Mutating a nanobody against a bacterial JAB domain protein

The surface covered on this bacterial JAB domain-containing protein combined one face of a helix with neighboring strands, offering hydrophobic side chains, charged groups and exposed backbone.

Target sequence: MDRIALPRRLVNRLLAEAQHAPDGRALGVVGAVAGVPTHCHPLAAGADPAAAEQTLHAAGETLFAVYETHPRMPAGPDAAELARWDRPDLLYLPLCLDTRGVLEIRGFRLHAGRVSEVTLELAAPEDPAPGI

Starting nanobody: QVQLVESGGGSVQPGGSLRLSCVVSGYTFGTADVGWFRQVPGKGLEWVSGIYRSSSRTYYADSVKGRFTISQDNAKNTVYLQMNSLKPEDTAMYYCAAIVSNTRTGRITIYWGKGTQVTVSS

Modelled complex:
């Protein structure tokens, strides 16, 4: 019963990142300031997790999630692939943007070596003012 | 299936006004949050304004505050963006998008339209 509430501003930003992904594929990280997901940082294909860490550190942010766009929604991520990030309780957000203007977001967490799907919610009653 | 259709774009001189419409169909209108985005060719997508159903609150990007007003008409399943005091930098393709939480699957789905062009020039 793992539930993750995403702010609407983050969901809107992920749409923007996915819509402009080259060849429908993009990889990036979501950084948080004081626990609040604030900014998306696109990464080059095959990017080193250490480079993403440096980007977040320079921005004064902590890692909230890794996002990746797909032409088709994958069955689920490989635990070994997620383990590359060397983060306890990593949140992974695969995004599928089809040609009909629909984006679907799923959430997965690597916890104790196991990948499980989480329930995503919108943070409706507590939405901070947008402006990101 | 949710669909969004934008209309009301066009050409206008600086200082002019336009009203964009976004008709939402397929899903219960009252459960979707709606926002406006814009894109200048060669640039990324920029969030412009949103209306959040749970609180009926409206929000604006700093670049449009005081000039743009988002509103809704629930009887028509329509969201509007009134754009006043338009500037050349407001020239862009404007899209509306709806965010839906799927409680059965635990997934978030965003629907977005094909856009309507706004051009502000002399």
């Amino acid at each position: 019963m793992d539930r993750i509430a995403l702010p609407r501003r983050l969901v809107n930003r992920l749409l923007a990142e996915a819509q402009h992904a080259p060849d429908g594929r993009a990889l990036g990280v979501v950084g948080a300031v004081a626990g609040v997901p604030t900014h998306c940082h696109p990464l080059a294909a095959g990017a080193d997790p250490a480079a993403a860490e440096q980007t977040l550190h320079a921005a004064g942010e902590t890692l909230f999630a890794v996002y990746e766009t797909h032409p088709r929604m994958p069955a689920g991520p490989d635990a070994a692939e997620l383990a590359r990030w060397d983060r306890p309780d990593l949140l992974y957000l695969p995004l599928c943007l089809d040609t009909r203007g629909v984006l679907e977001i799923r959430g997965f967490r690597l916890h104790a070596g196991r990948v499980s799907e989480v329930t995503l919610e919108l943070a409706a009653p507590e939405d901070p003012a947008p402006g990101i | 299936q949710v669909q969004l259709v934008e209309s009301g774009g066009g050409s206008v001189q600086p200082g002019g006004s336009l009203r964009l419409s976004c008709v939402v169909s397929g899903y219960t209108f009252g459960t979707a949050d709606v926002g406006w985005f814009r894109q200048v060719p060669g640039k990324g997508l920029e969030w412009v304004s949103g209306i959040y159903r749970s609180s009926s609150r409206t929000y604006y990007a700093d670049s449009v505050k005081g000039r743009f007003t988002i509103s809704q008409d629930n009887a028509k399943n329509t969201v509007y963006l009134q754009m006043n005091s338009l500037k050349p930098e407001d020239t862009a393709m404007y899209y509306c998008a709806a965010i839906v939480s799927n409680t059965r699957t635990g997934r978030i789905t965003i629907y977005w339209g094909k856009g309507t062009q706004v051009t502000v020039s002399s």

All structures and binding outcomes here were computed predictions, not measurements. Numbering runs sequentially along each chain, without an antibody scheme. Each design mutated the best binder so far, called the baseline.

The first design changed D to E at position 33, in CDR1, and Y to L at position 52, in CDR2. Both original residues touched target R8, the aspartate through a salt bridge. Predicted binding strength seemed level with the baseline, which stayed. E33 kept the bridge and hydrogen-bonded to target N12, while L52 met target P125, so gains and losses may have balanced.

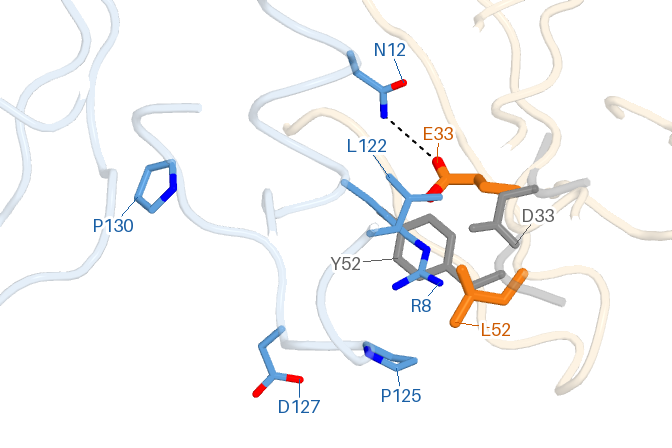
D to E at position 33 and Y to L at position 52 near target R8, N12 and P125, with old side chains gray, new ones orange and target residues blue. The close-ups each come from a single predicted structure, whose polar contacts are dashed; the text goes by what most predictions agree on, which may be fewer bonds.

The same two neighbors of target R8 next went from D to S at position 33 and Y to K at position 52. Following these mutations, the nanobody was predicted to bind far more weakly. S33 touched R8 without a salt bridge, and K52 only grazed it. Removing an acid while adding a positive charge near arginine probably hurt.

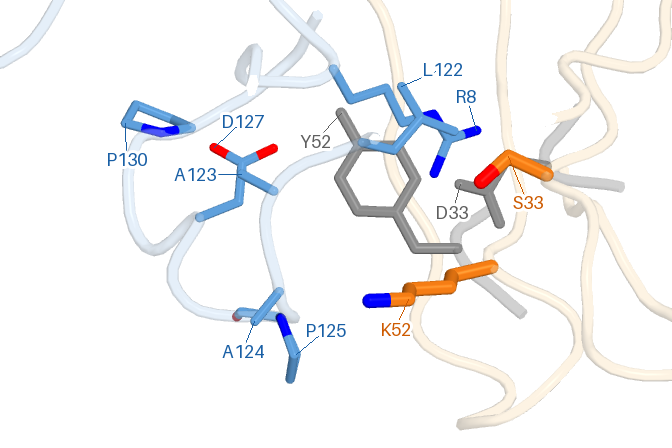
D to S at position 33 and Y to K at position 52 near target R8 and A124.

In CDR3, G to D at position 106 accompanied I to T at position 110. The glycine's backbone bonded to target L120, and the isoleucine lay against target V11, L15 and L103. Together, the mutations appeared to disfavor predicted binding strongly. D106 added a hydrogen bond to target T119, but T110 lost V11 and L15, suggesting that small, polar threonine covered this hydrophobic patch poorly.

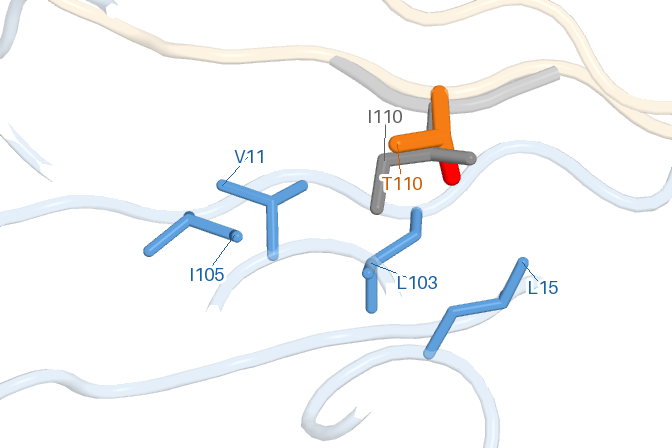
I to T at position 110 near target V11, L15 and L103.

Next came D to F at position 33, replacing the salt-bridge partner of target R8, and S to R at position 54, which lacked a stable contact. This design was the stronger predicted binder and became the baseline. F33 rested against R8, R54 stayed free, and binder Y59 gained contacts with target R8 and E126. An aromatic ring may suit arginine's flat charged group, although neither mutation was tested alone.

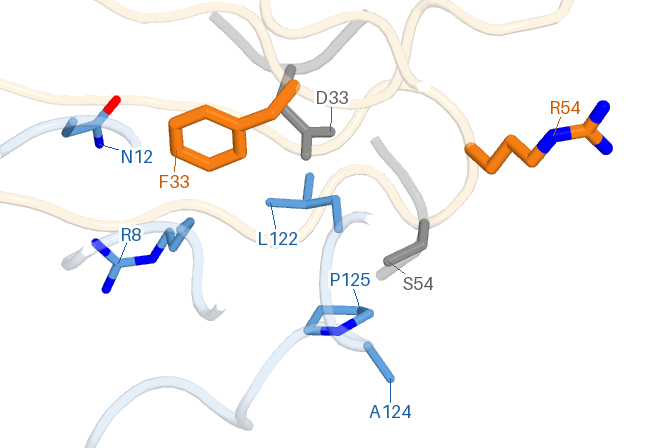
D to F at position 33 and S to R at position 54 near target R8 and P125.

The following design paired Y to M at position 52 with R to E at position 107. The tyrosine touched target R8 and P125, and the arginine formed salt bridges with target E104 and E117. As a result of the mutations, predicted affinity decreased sharply. The complex could not be modeled reliably, so repulsion between E107 and those acids remained only a plausible explanation.

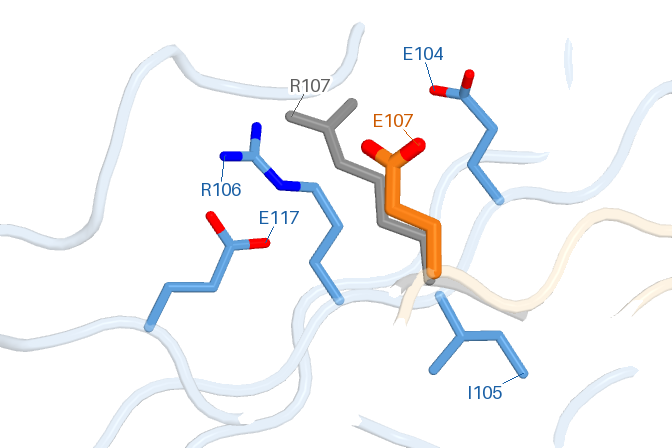
R to E at position 107 near target E104, R106 and E117.

Y to W at position 52 was then combined with Y to I at position 111. The first tyrosine contacted target R8 and P125, the second target V102. Modeled association was strongly disfavored relative to the baseline. W52 shifted to target L122 and E126, I111 still met V102, and binder F37 lost target N12 and L15. The framework may have sat less well against the helix.

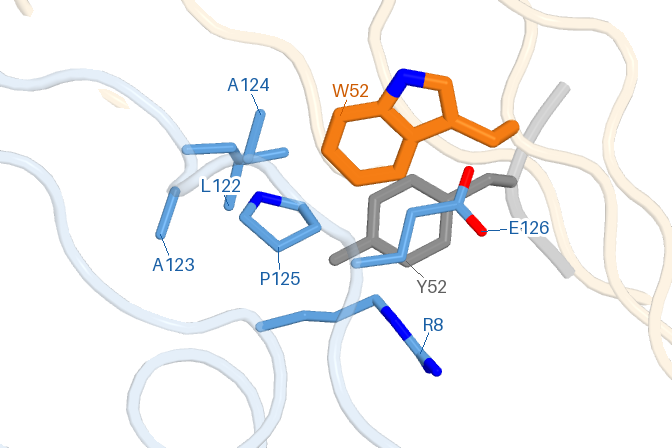
Y to W at position 52 near target R8, L122 and E126.

Y to W at position 52 was also tried with S to R at position 55, where serine only brushed target P125. Computed binding strength seemed level with the baseline, which was retained. W52 touched target R8, L122 and P125, while R55 found no lasting partner. Tryptophan thus looked tolerable, casting suspicion on position 111 in the preceding design.

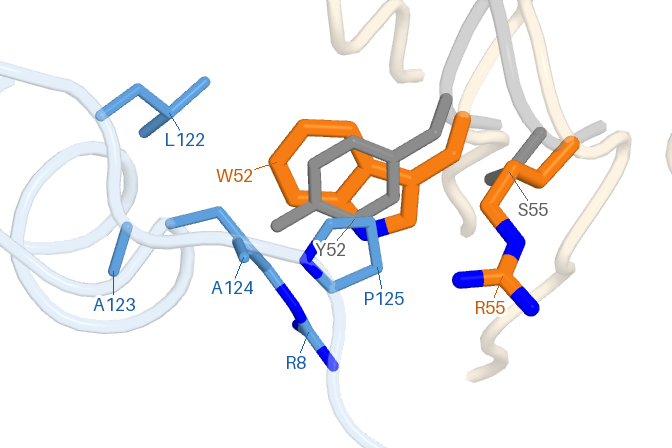
Y to W at position 52 and S to R at position 55 near target R8, L122 and P125.

Another design made Y to I at position 52, beside target R8 and P125, and G to K at position 106, whose backbone paired with target L120. Afterward, the nanobody was expected to bind much more weakly. K106 reached target E117 and T119, but I52 lost R8. Leucine had lost that contact harmlessly alongside E33, so isoleucine's branching or the different surroundings may have mattered.

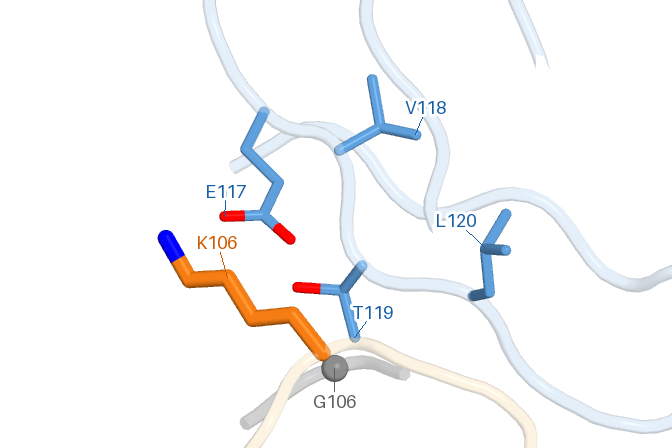
G to K at position 106 near target E117, T119 and L120.

G to K at position 106 returned with R to K at position 107. The glycine bonded to target L120, and the arginine bridged to target E104 and E117. The pair appeared to favor predicted binding and joined the baseline. K106 kept the backbone bond and lay against target E117 and T119, while K107 retained the bridge to E104. One lysine near each acid may have suited this surface, though new CDR2 hydrogen bonds to target A123 and E126 could also have contributed.

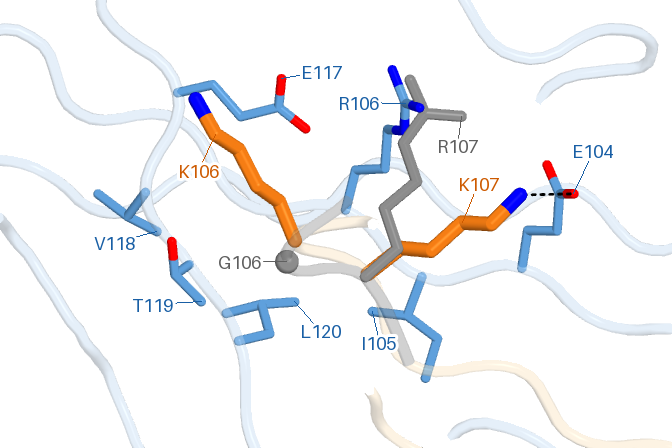
G to K at position 106 and R to K at position 107 near target E104, E117 and T119.

F to L at position 33 and Y to V at position 111 replaced rings touching target R8 and V102, respectively. The resulting design was by far the weaker predicted binder. L33 still met R8, but V111 scarcely reached V102, and binder W112 lost its backbone bond to target G101. As with isoleucine, a smaller branched residue at position 111 may have unsettled the nearby framework.

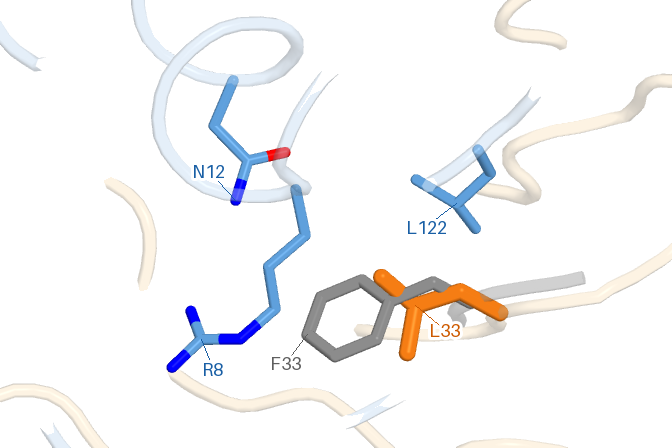
F to L at position 33 near target R8, N12 and L122.

R to T at position 57 came with K to G at position 106. The arginine touched target P125 and hydrogen-bonded to the backbone of target E126, while the lysine contacted target E117 and T119. With these mutations, computed affinity fell steeply. T57 kept only P125, and G106 only its backbone bond to target L120. Losing either long, positive side chain could have been responsible.

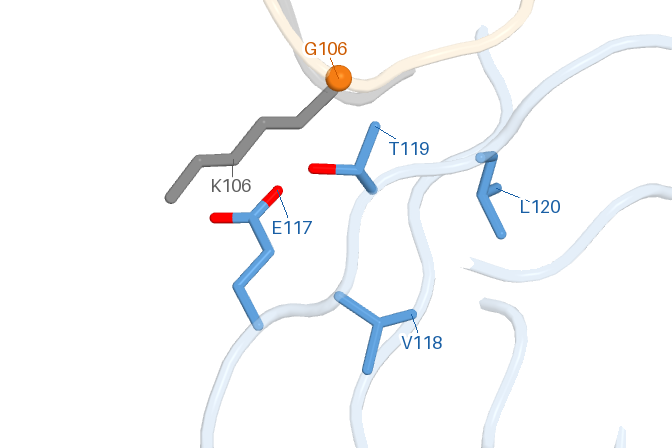
K to G at position 106 near target E117, T119 and L120.

The next design changed S to R at position 101 and T to K at position 105. The serine touched target E121 and bonded to the backbone of target L122, whereas the threonine had no regular partner. Predicted association was heavily disfavored relative to the baseline. R101 merely skimmed those residues and K105 stayed free, suggesting that arginine could not reproduce serine's close fit.

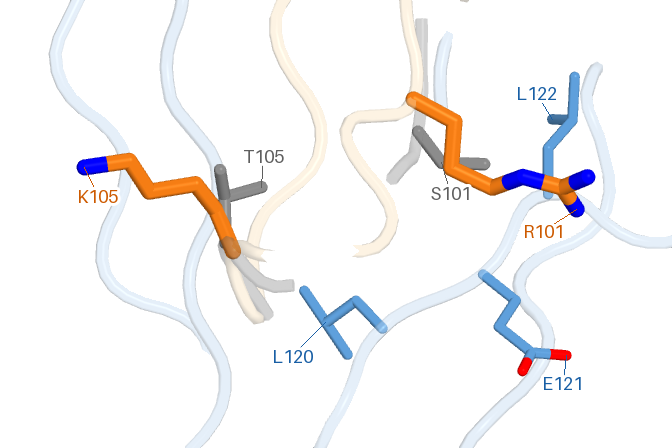
S to R at position 101 and T to K at position 105 near target E121 and L122.

Y to R at position 52 accompanied I to L at position 108. The tyrosine now contacted target R8, L122, A123 and P125, and the isoleucine nestled among target L6, V11, I105, L120 and E121. Modeled binding strength seemed far below the baseline. R52 lost R8, while L108 lost its packing against V11 and I105 but kept its backbone bond. Charge repulsion, altered branching or both may have contributed.

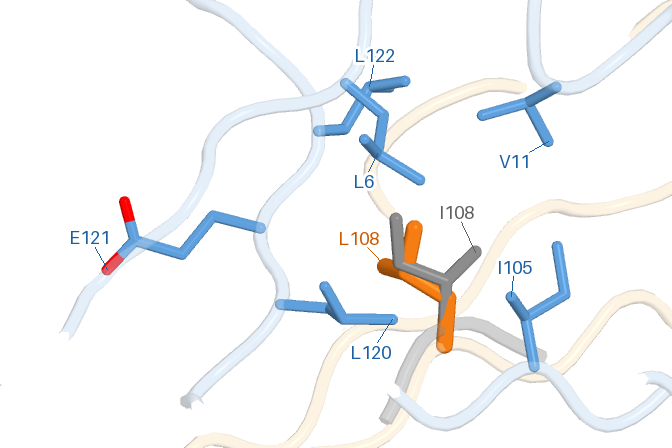
I to L at position 108 near target L6, V11, I105 and L120.

R to F at position 57 was paired with I to W at position 99. The arginine engaged target P125 and E126, the isoleucine target V11 and L122. Following both mutations, the nanobody was predicted to bind far more weakly. F57 traded the E126 hydrogen bond for contact with target P128. W99 reached target N12 as binder F37 lost it, possibly a sign of crowding.

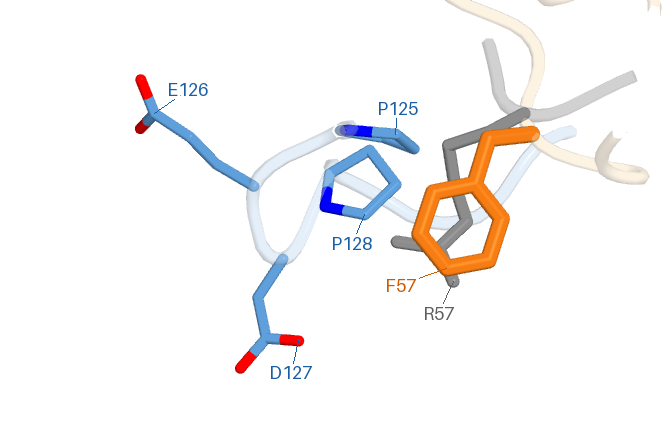
R to F at position 57 near target P125, E126 and P128.

R to G at position 57, the partner of target P125 and E126, was tried with T to V at position 103, which touched target T119. Together they appeared to disfavor predicted binding. V103 added contact with target E121, but G57 held no contact and binder Y52 lost its bond to target A123. A looser CDR2 probably outweighed the extra packing.

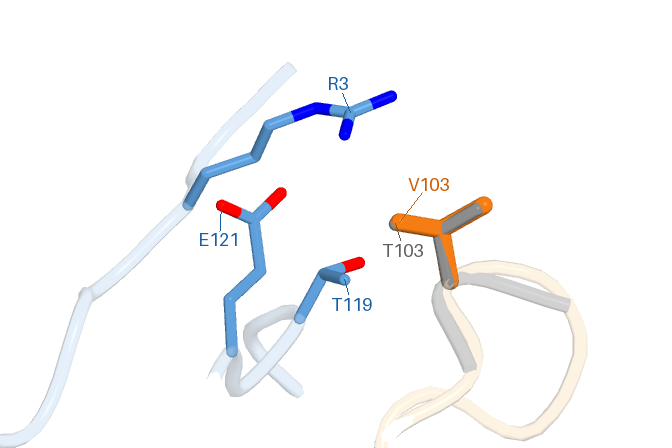
T to V at position 103 near target R3, T119 and E121.

The best design overall carried D to F at position 33, S to R at position 54, G to K at position 106 and R to K at position 107. It was predicted to bind far better than the starting nanobody, with a confidently modeled interface.

Final sequence: QVQLVESGGGSVQPGGSLRLSCVVSGYTFGTAFVGWFRQVPGKGLEWVSGIYRRSSRTYYADSVKGRFTISQDNAKNTVYLQMNSLKPEDTAMYYCAAIVSNTRTKKITIYWGKGTQVTVSS

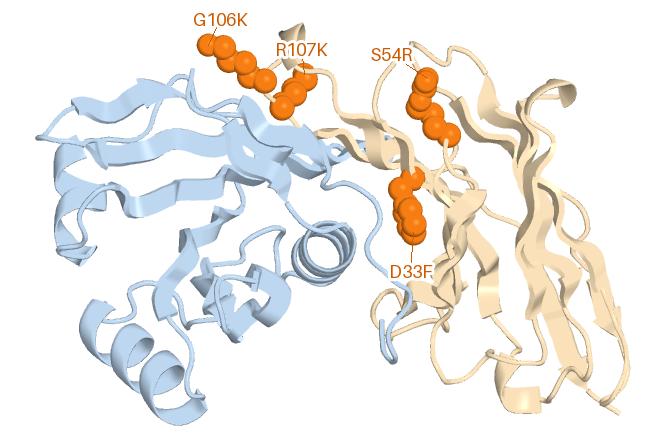
The final complex, with the target pale blue, the binder pale orange and side chains differing from the start as orange spheres.

Overall, the predictions favored a CDR3 paired with the target's backbone, with isoleucines at binder positions 99, 108 and 110 covering the hydrophobic patch around target V11, and framework F37, L45, W47 and W112 against the helix. They favored aromatic residues at binder positions 33 and 52 near target R8, lysines at 106 and 107 near the target's acids, and tyrosine at 111. Binder R57 and S101 supplied hydrogen bonds to the target's backbone.

The predictions disfavored designs with acids at binder position 106 or 107, positive charge at 52, smaller branched residues at 111, bulk at 99 or 101, or replacements for R57, I108 or I110. Because every design carried two mutations, these preferences for single positions remained inferences.